Mutations in an antibody Fv directed at RNA polymerase subunit omega

The target was DNA-directed RNA polymerase subunit omega from Lentisphaerota.

Target sequence: MNNSYLERAKQNIPDPQILSVVAAKRAKQLAAGGRPMVKCDSENLLDIALLEIAEGLLSYEFPDENETSAPAEEETAAEEE

Starting Fv, numbered sequentially along each chain: VH: EVQLQQSGPELVKPGASVKMSCKASGYIGHNPQFHWVKQKPGQGLEWIGYIDTNSGYVKYNEKFKGKATLTSDKSSSTAYMELSSLTSEDSAVYYCARGPPLSYWGQGTLVTVSA VL: DIVMTQSPATLSVTPGDRVSLSCRASQSVDSSLHWYRQKSHESPRLLIKYADELLSGIPSRFSGSGSGSDFTLSINSVEPEDVGVYYCQNSYKNRLTFGSGTKLEIK

All structures and binding outcomes here were predicted by computation, and none was measured.

The first design carried VL Asn94Tyr in CDR-L3, where the asparagine lay against target Gln11 and hydrogen-bonded to its backbone. Placed in the starting Fv, the mutation shifted predicted binding unfavorably. The complex could not be modelled reliably, perhaps because a bulky ring could not reproduce the small amide's bond. The starting Fv remained the running best.

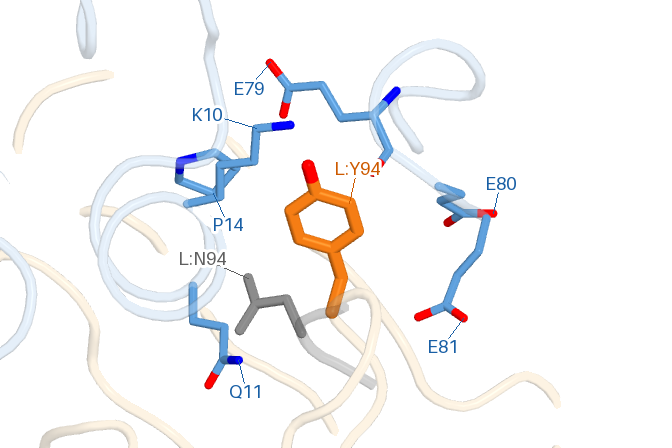
VL Asn94Tyr overlaid on the earlier pose near target Lys10, Gln11 and Pro14, with the old side chain gray, the new one orange and target residues blue. In every panel, a dashed line is a polar contact in that particular model; the text follows the consensus of the predictions, so the two can differ.

In VH Gly56Trp + VL Ser32His, the CDR-H2 glycine had made no stable contact, while the CDR-L1 serine had hydrogen-bonded to target Gln11. Prediction placed the pair below the running best. No dependable pose emerged, and either enlargement could have caused crowding.

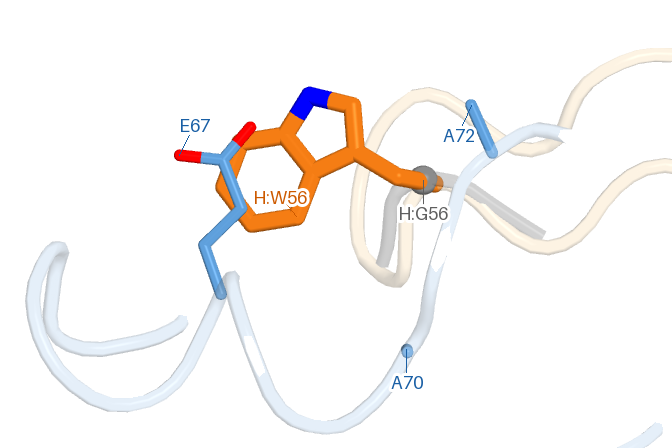
VH Gly56Trp overlaid on the earlier pose, with target Glu67, Ala70 and Ala72.

VH Gln33Leu + VL Ser32Asn changed the same serine and a CDR-H1 glutamine that bonded to the backbone of target Gln11. With these mutations, recognition was predicted to improve, and the design became the running best. In a shifted pose, VL Asn32 kept the bond to Gln11, VH Leu33 rested against target Asn12 and Pro14, and VH Tyr50 and Tyr57 also reached Pro14. Burial of the nonpolar proline ring plausibly helped, although neither mutation was tested alone.

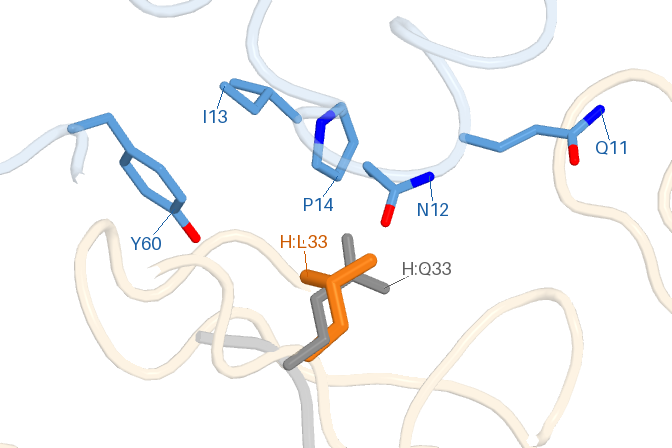
VH Gln33Leu with target Gln11, Asn12 and Pro14.

VH Asn31Ile + Asp52Met replaced an asparagine that grazed target Asn12, Ile13, Leu58 and Tyr60, and an aspartate hydrogen-bonded to Tyr60. Computed affinity weakened. VH Ile31 met Tyr60 and VH Met52 met Asn12, but the pose moved, drawing VH Pro32 and Asn54 off Tyr60 and breaking a salt bridge between VH Lys74 and target Glu61. The new contacts apparently did not repay these losses.

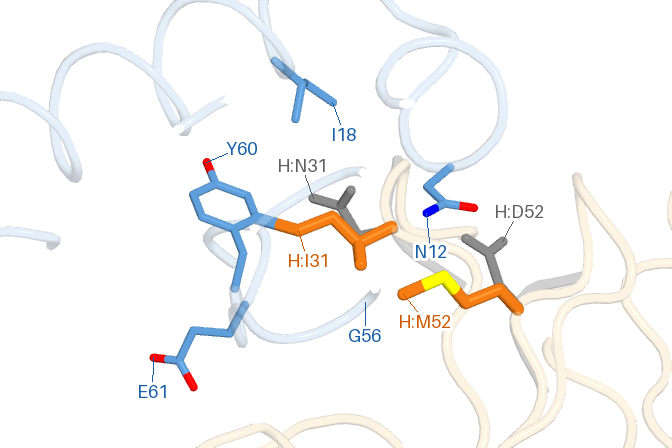
VH Asn31Ile + Asp52Met with target Asn12, Tyr60 and Glu61, the old binder overlaid on the new pose.

VH His30Ser + VL Tyr92Thr removed a histidine lying against target Leu58 and Ser59 and a tyrosine lying against target Glu7. Given these mutations, the Fv was expected to bind far worse. Its placement was uncertain, and the small hydroxyl side chains probably could not cover the surface that the rings had.

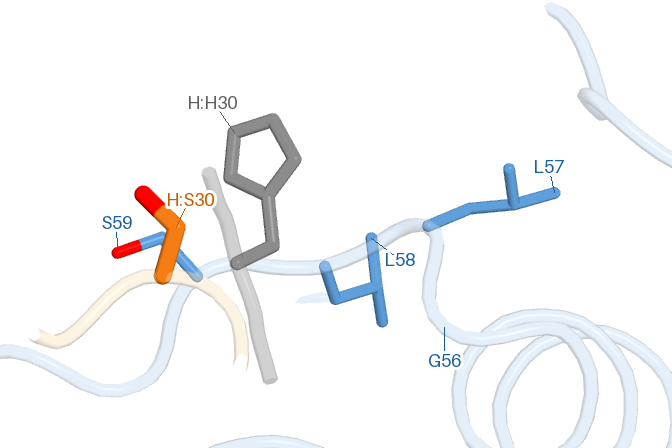
VH His30Ser overlaid on the earlier pose, beside target Leu58 and Ser59.

In VL Tyr50Phe + Ser91Gly, the tyrosine had leaned on target Arg8, and the serine had bonded to target Gln11 through both backbone and side chain. The computed verdict was strongly destabilizing for binding, with no trustworthy pose. Each mutation deleted a hydroxyl beside a polar target residue, and glycine may also have loosened CDR-L3.

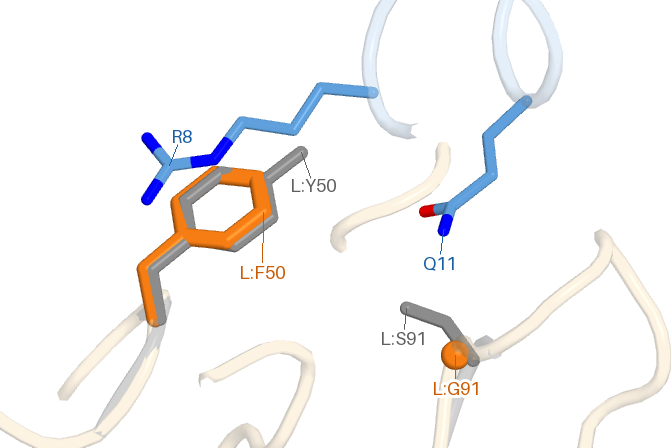
VL Tyr50Phe + Ser91Gly overlaid on the earlier pose, with target Arg8 and Gln11.

VL Tyr92Gln + Asn94Tyr altered the CDR-L3 contacts with target Glu7 and Gln11, respectively. Placed in the running best, the pair shifted predicted binding very unfavorably and left the pose unresolved. VL Asn94Tyr had already been unfavorable alone in the starting Fv, so the glutamine's share was unclear.

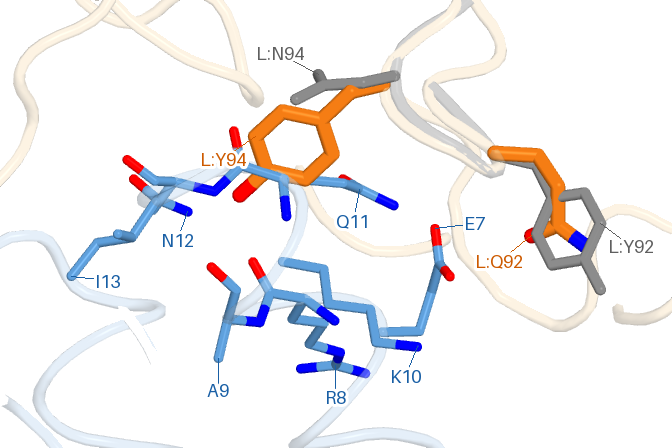
VL Tyr92Gln + Asn94Tyr overlaid on the earlier pose, along target Glu7 to Ile13.

VL Tyr50Phe + Glu53Gly changed CDR-L2, where the tyrosine touched target Arg8 and the glutamate formed a salt bridge with it, close to the like charge of target Glu55. Modelling ranked the design far below the running best and yielded no reliable complex. Any relief of repulsion was presumably outweighed by loss of the salt bridge, the tyrosine hydroxyl, or both.

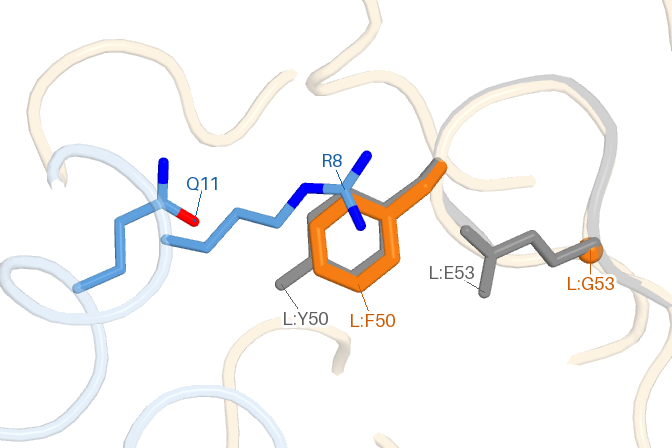
VL Tyr50Phe + Glu53Gly overlaid on the earlier pose, with target Arg8 and Gln11.

VH Pro32Met + Asp52Ser replaced residues that met target Tyr60, the proline by packing and the aspartate by a hydrogen bond. Recognition was predicted to continue essentially unaltered, and the running best was retained. The pose shifted, VH Met32 only brushed target Asn12 and Glu55, VH Ser52 only brushed Tyr60, and VH Leu33 left Asn12. The contacts did not explain why these losses cost so little.

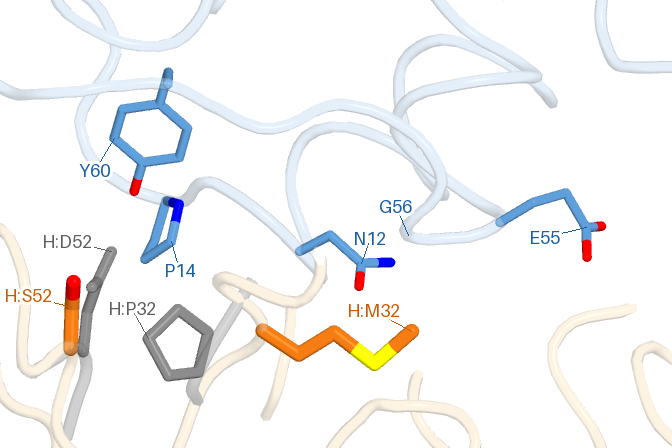
VH Pro32Met + Asp52Ser with target Asn12, Glu55 and Tyr60.

In VH Leu33Tyr + VL Ser31Asp, the leucine had rested on target Asn12 and Pro14, and the serine had hydrogen-bonded to target Arg8. Predicted affinity weakened greatly, and no pose could be trusted. Although aspartate might have complemented the arginine, it added charge to an already acidic neighborhood, and tyrosine may have been too large for the leucine's place.

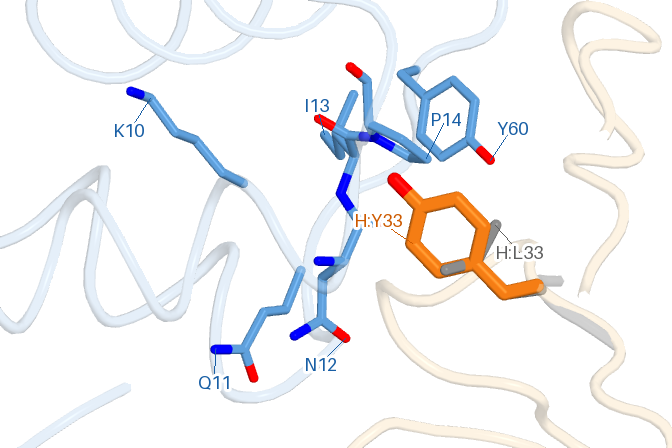
VH Leu33Tyr overlaid on the earlier pose, near target Asn12 and Pro14.

VL Glu53Gln + Tyr92Asn put neutral amides in place of the salt bridge to target Arg8 and the ring against target Glu7. So changed, the Fv was expected to bind much worse, and its position was poorly defined. Glutamine kept the glutamate's shape without its charge, suggesting that the charge mattered, though the lost ring could equally have been responsible.

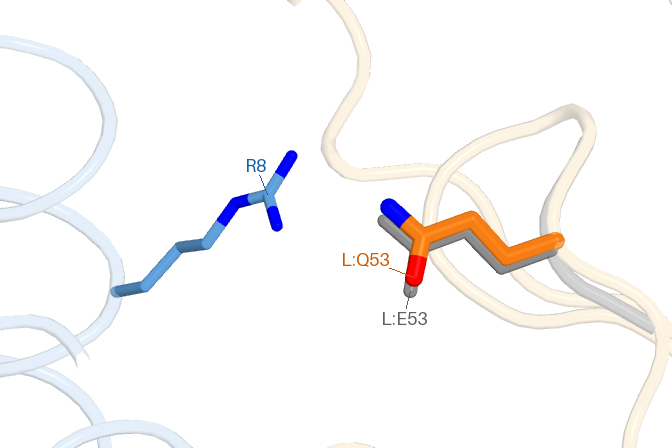
VL Glu53Gln overlaid on the earlier pose, beside target Arg8.

VH Tyr57Trp + Arg98Val changed a tyrosine touching target Pro14 and a CDR-H3 arginine with no persistent target contact. The pair was computed to be strongly destabilizing for binding. No credible pose was available to show why, but the larger ring may have fitted poorly, or the arginine may have supported its loop.

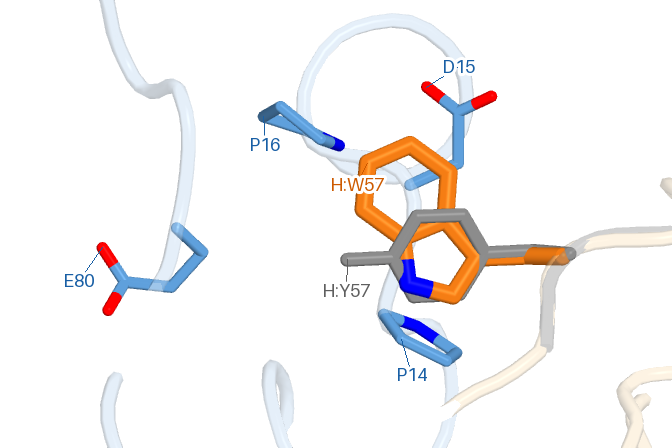
VH Tyr57Trp overlaid on the earlier pose, near target Pro14, Asp15 and Pro16.

VL Tyr92Lys changed only the ring that lay against target Glu7. In the running best, it shifted predicted binding unfavorably. The lysine formed no salt bridge with Glu7 and merely skimmed target Gln11. As the pose moved, VL Lys93 lost its backbone bond to Glu7 and VH Tyr57 left target Pro14. This position therefore seemed to need a broad packing surface more than a complementary charge.

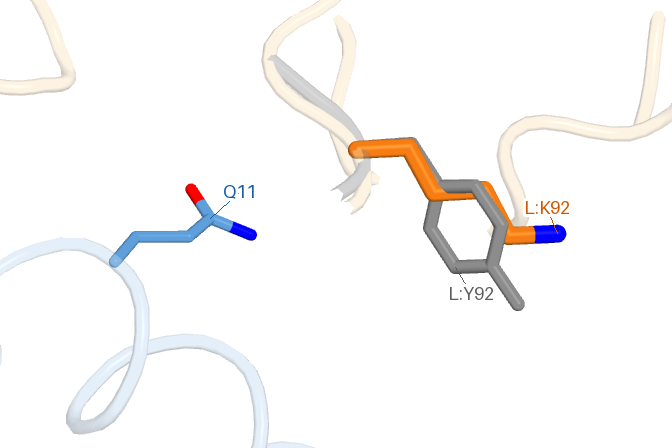
VL Tyr92Lys with target Gln11, the old binder overlaid on the new pose.

In VH His30Tyr + VL Asn94Leu, the histidine had touched target Leu58 and Ser59, and the asparagine had bonded to the backbone of target Gln11. Prediction put the design below the running best. VH Tyr30 spread across target Ile13, Leu58, Ser59 and Tyr60 and made a backbone bond with Leu58, while VL Leu94 lay against target Gln11 and Pro14 without hydrogen bonding. In the altered pose, VH Pro32, Leu33 and Tyr50 lost target Tyr60, Asn12 and Pro14, respectively. Extra local packing apparently could not offset these losses and the missing amide bond.

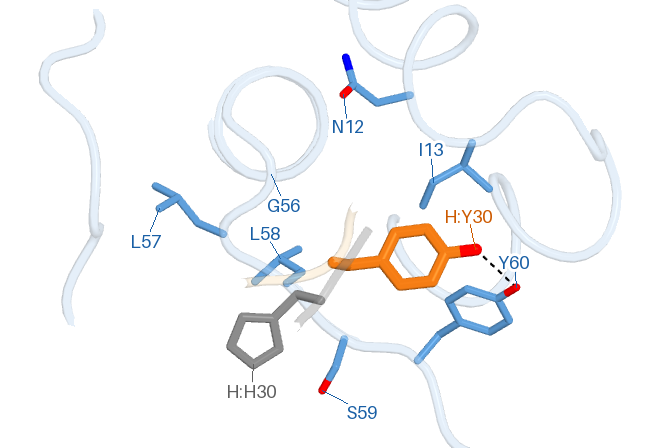
VH His30Tyr with target Ile13, Leu58, Ser59 and Tyr60.

VH Asn54Asp + VL Ser31His replaced an asparagine resting on target Tyr60 and the serine bonded to target Arg8. Recognition was predicted to deteriorate sharply, and no pose was well supported. A carboxylate may have been unwelcome by the aromatic ring and neighboring target Glu61, or histidine too bulky beside Arg8.

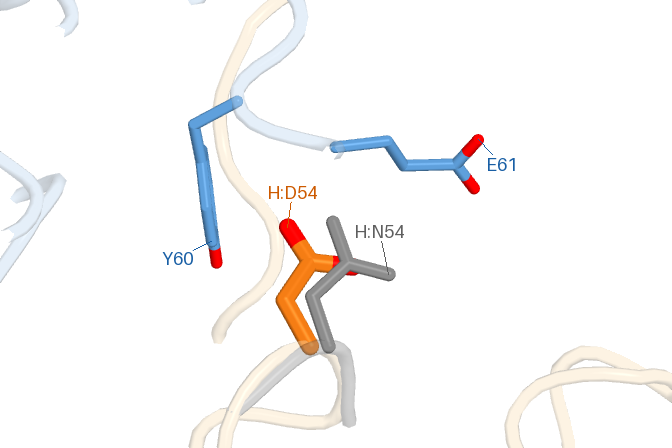
VH Asn54Asp overlaid on the earlier pose, with target Tyr60 and Glu61.

VH His30Gln + Tyr50Glu removed the rings that met target Leu58 and Ser59 and target Pro14, respectively. Computed affinity fell steeply, without a dependable model of the complex. Burying glutamate against a nonpolar proline would probably be costly, although the histidine's loss could also have contributed.

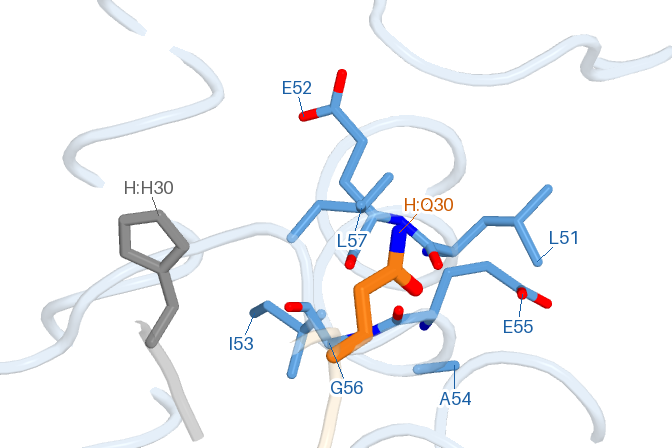
VH His30Gln overlaid on the earlier pose, with target Leu51 to Leu57.

In VH Asn31Leu + VL Ser31Thr, the asparagine had lightly touched target Asn12, Ile13, Leu58 and Tyr60, and the serine had bonded to target Arg8. Given this pair, the Fv was expected to bind better, and it became the running best. The pose shifted, VL Thr31 preserved the bond to Arg8, and VH Leu31 only grazed target Asn12 and Gly56. These contacts did not account for the gain, which could not be assigned to either mutation.

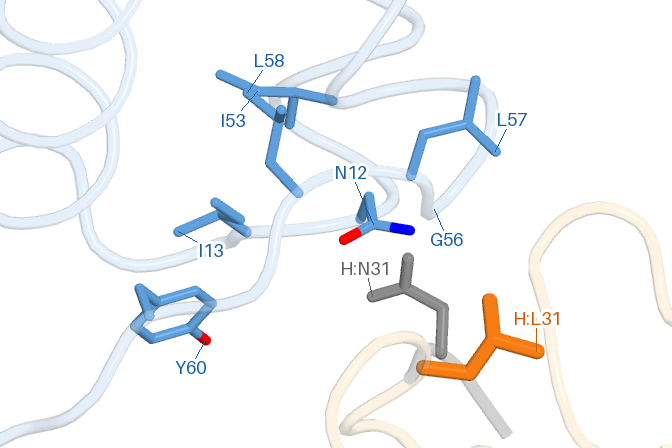
VH Asn31Leu with target Asn12, Ile13, Gly56, Leu58 and Tyr60.

VH Asn54Leu changed only the CDR-H2 asparagine resting on target Tyr60. The computed verdict was stabilizing for binding, and the mutation was kept. The leucine held Tyr60 and also reached target Ile18, while VH Ser55 gained contact with target Asp15 and VH Tyr57 left target Pro14. Ile18 and Tyr60 appeared to form a hydrophobic patch better suited to leucine than to an amide or the earlier aspartate.

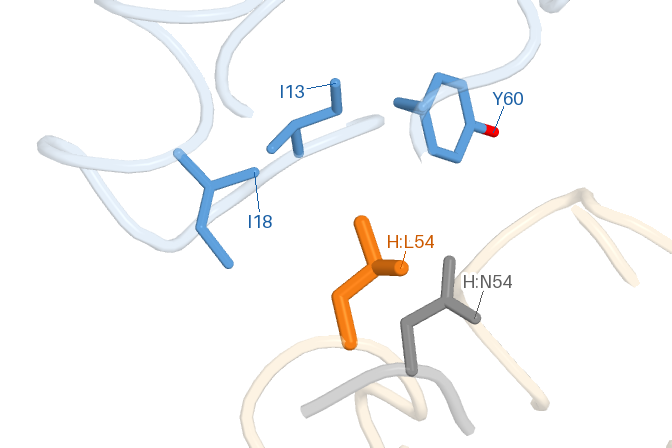
VH Asn54Leu with target Ile13, Ile18 and Tyr60.

This design was the best overall, combining VH Asn31Leu + Gln33Leu + Asn54Leu with VL Ser31Thr + Ser32Asn. It was predicted to bind far better than the starting Fv, although its interface was modelled with only moderate confidence.

Final Fv: VH: EVQLQQSGPELVKPGASVKMSCKASGYIGHLPLFHWVKQKPGQGLEWIGYIDTLSGYVKYNEKFKGKATLTSDKSSSTAYMELSSLTSEDSAVYYCARGPPLSYWGQGTLVTVSA VL: DIVMTQSPATLSVTPGDRVSLSCRASQSVDTNLHWYRQKSHESPRLLIKYADELLSGIPSRFSGSGSGSDFTLSINSVEPEDVGVYYCQNSYKNRLTFGSGTKLEIK

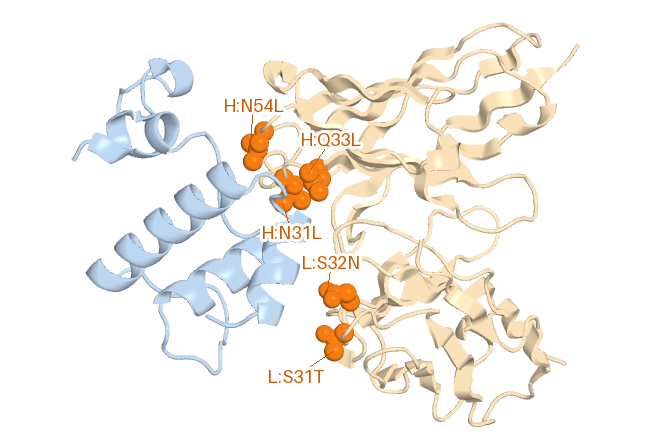
The final complex, with the target pale blue, the binder pale orange and side chains differing from the start as orange spheres.

Taken together, the predictions favored a polar VL surface against the target helix bearing Glu7, Arg8 and Gln11. Gln11 was best served by small hydrogen-bonding residues at VL Asn32, Ser91 and Asn94, with VH Pro100 alongside. Arg8 was met by a small hydroxyl side chain at VL Thr31, a ring at VL Tyr50 and a negative charge at VL Glu53. Target Glu7 was paired with the ring of VL Tyr92 and the backbone of VL Lys93, and target Glu55 with the positive charge of VL Lys49.

On VH, the predictions favored nonpolar packing, with Leu33 and Tyr50 against target Pro14 and Leu54 against target Ile18 and Tyr60, while His30 covered target Leu58 and Ser59. They disfavored replacing VL Tyr92 or Asn94, removing the charge at VL Glu53, placing acids against the nonpolar patches, and substituting larger rings at established contacts. Because most mutations came in pairs, the clearest evidence concerned those tested alone, which supported leucine at VH 54, tyrosine at VL 92 and asparagine at VL 94.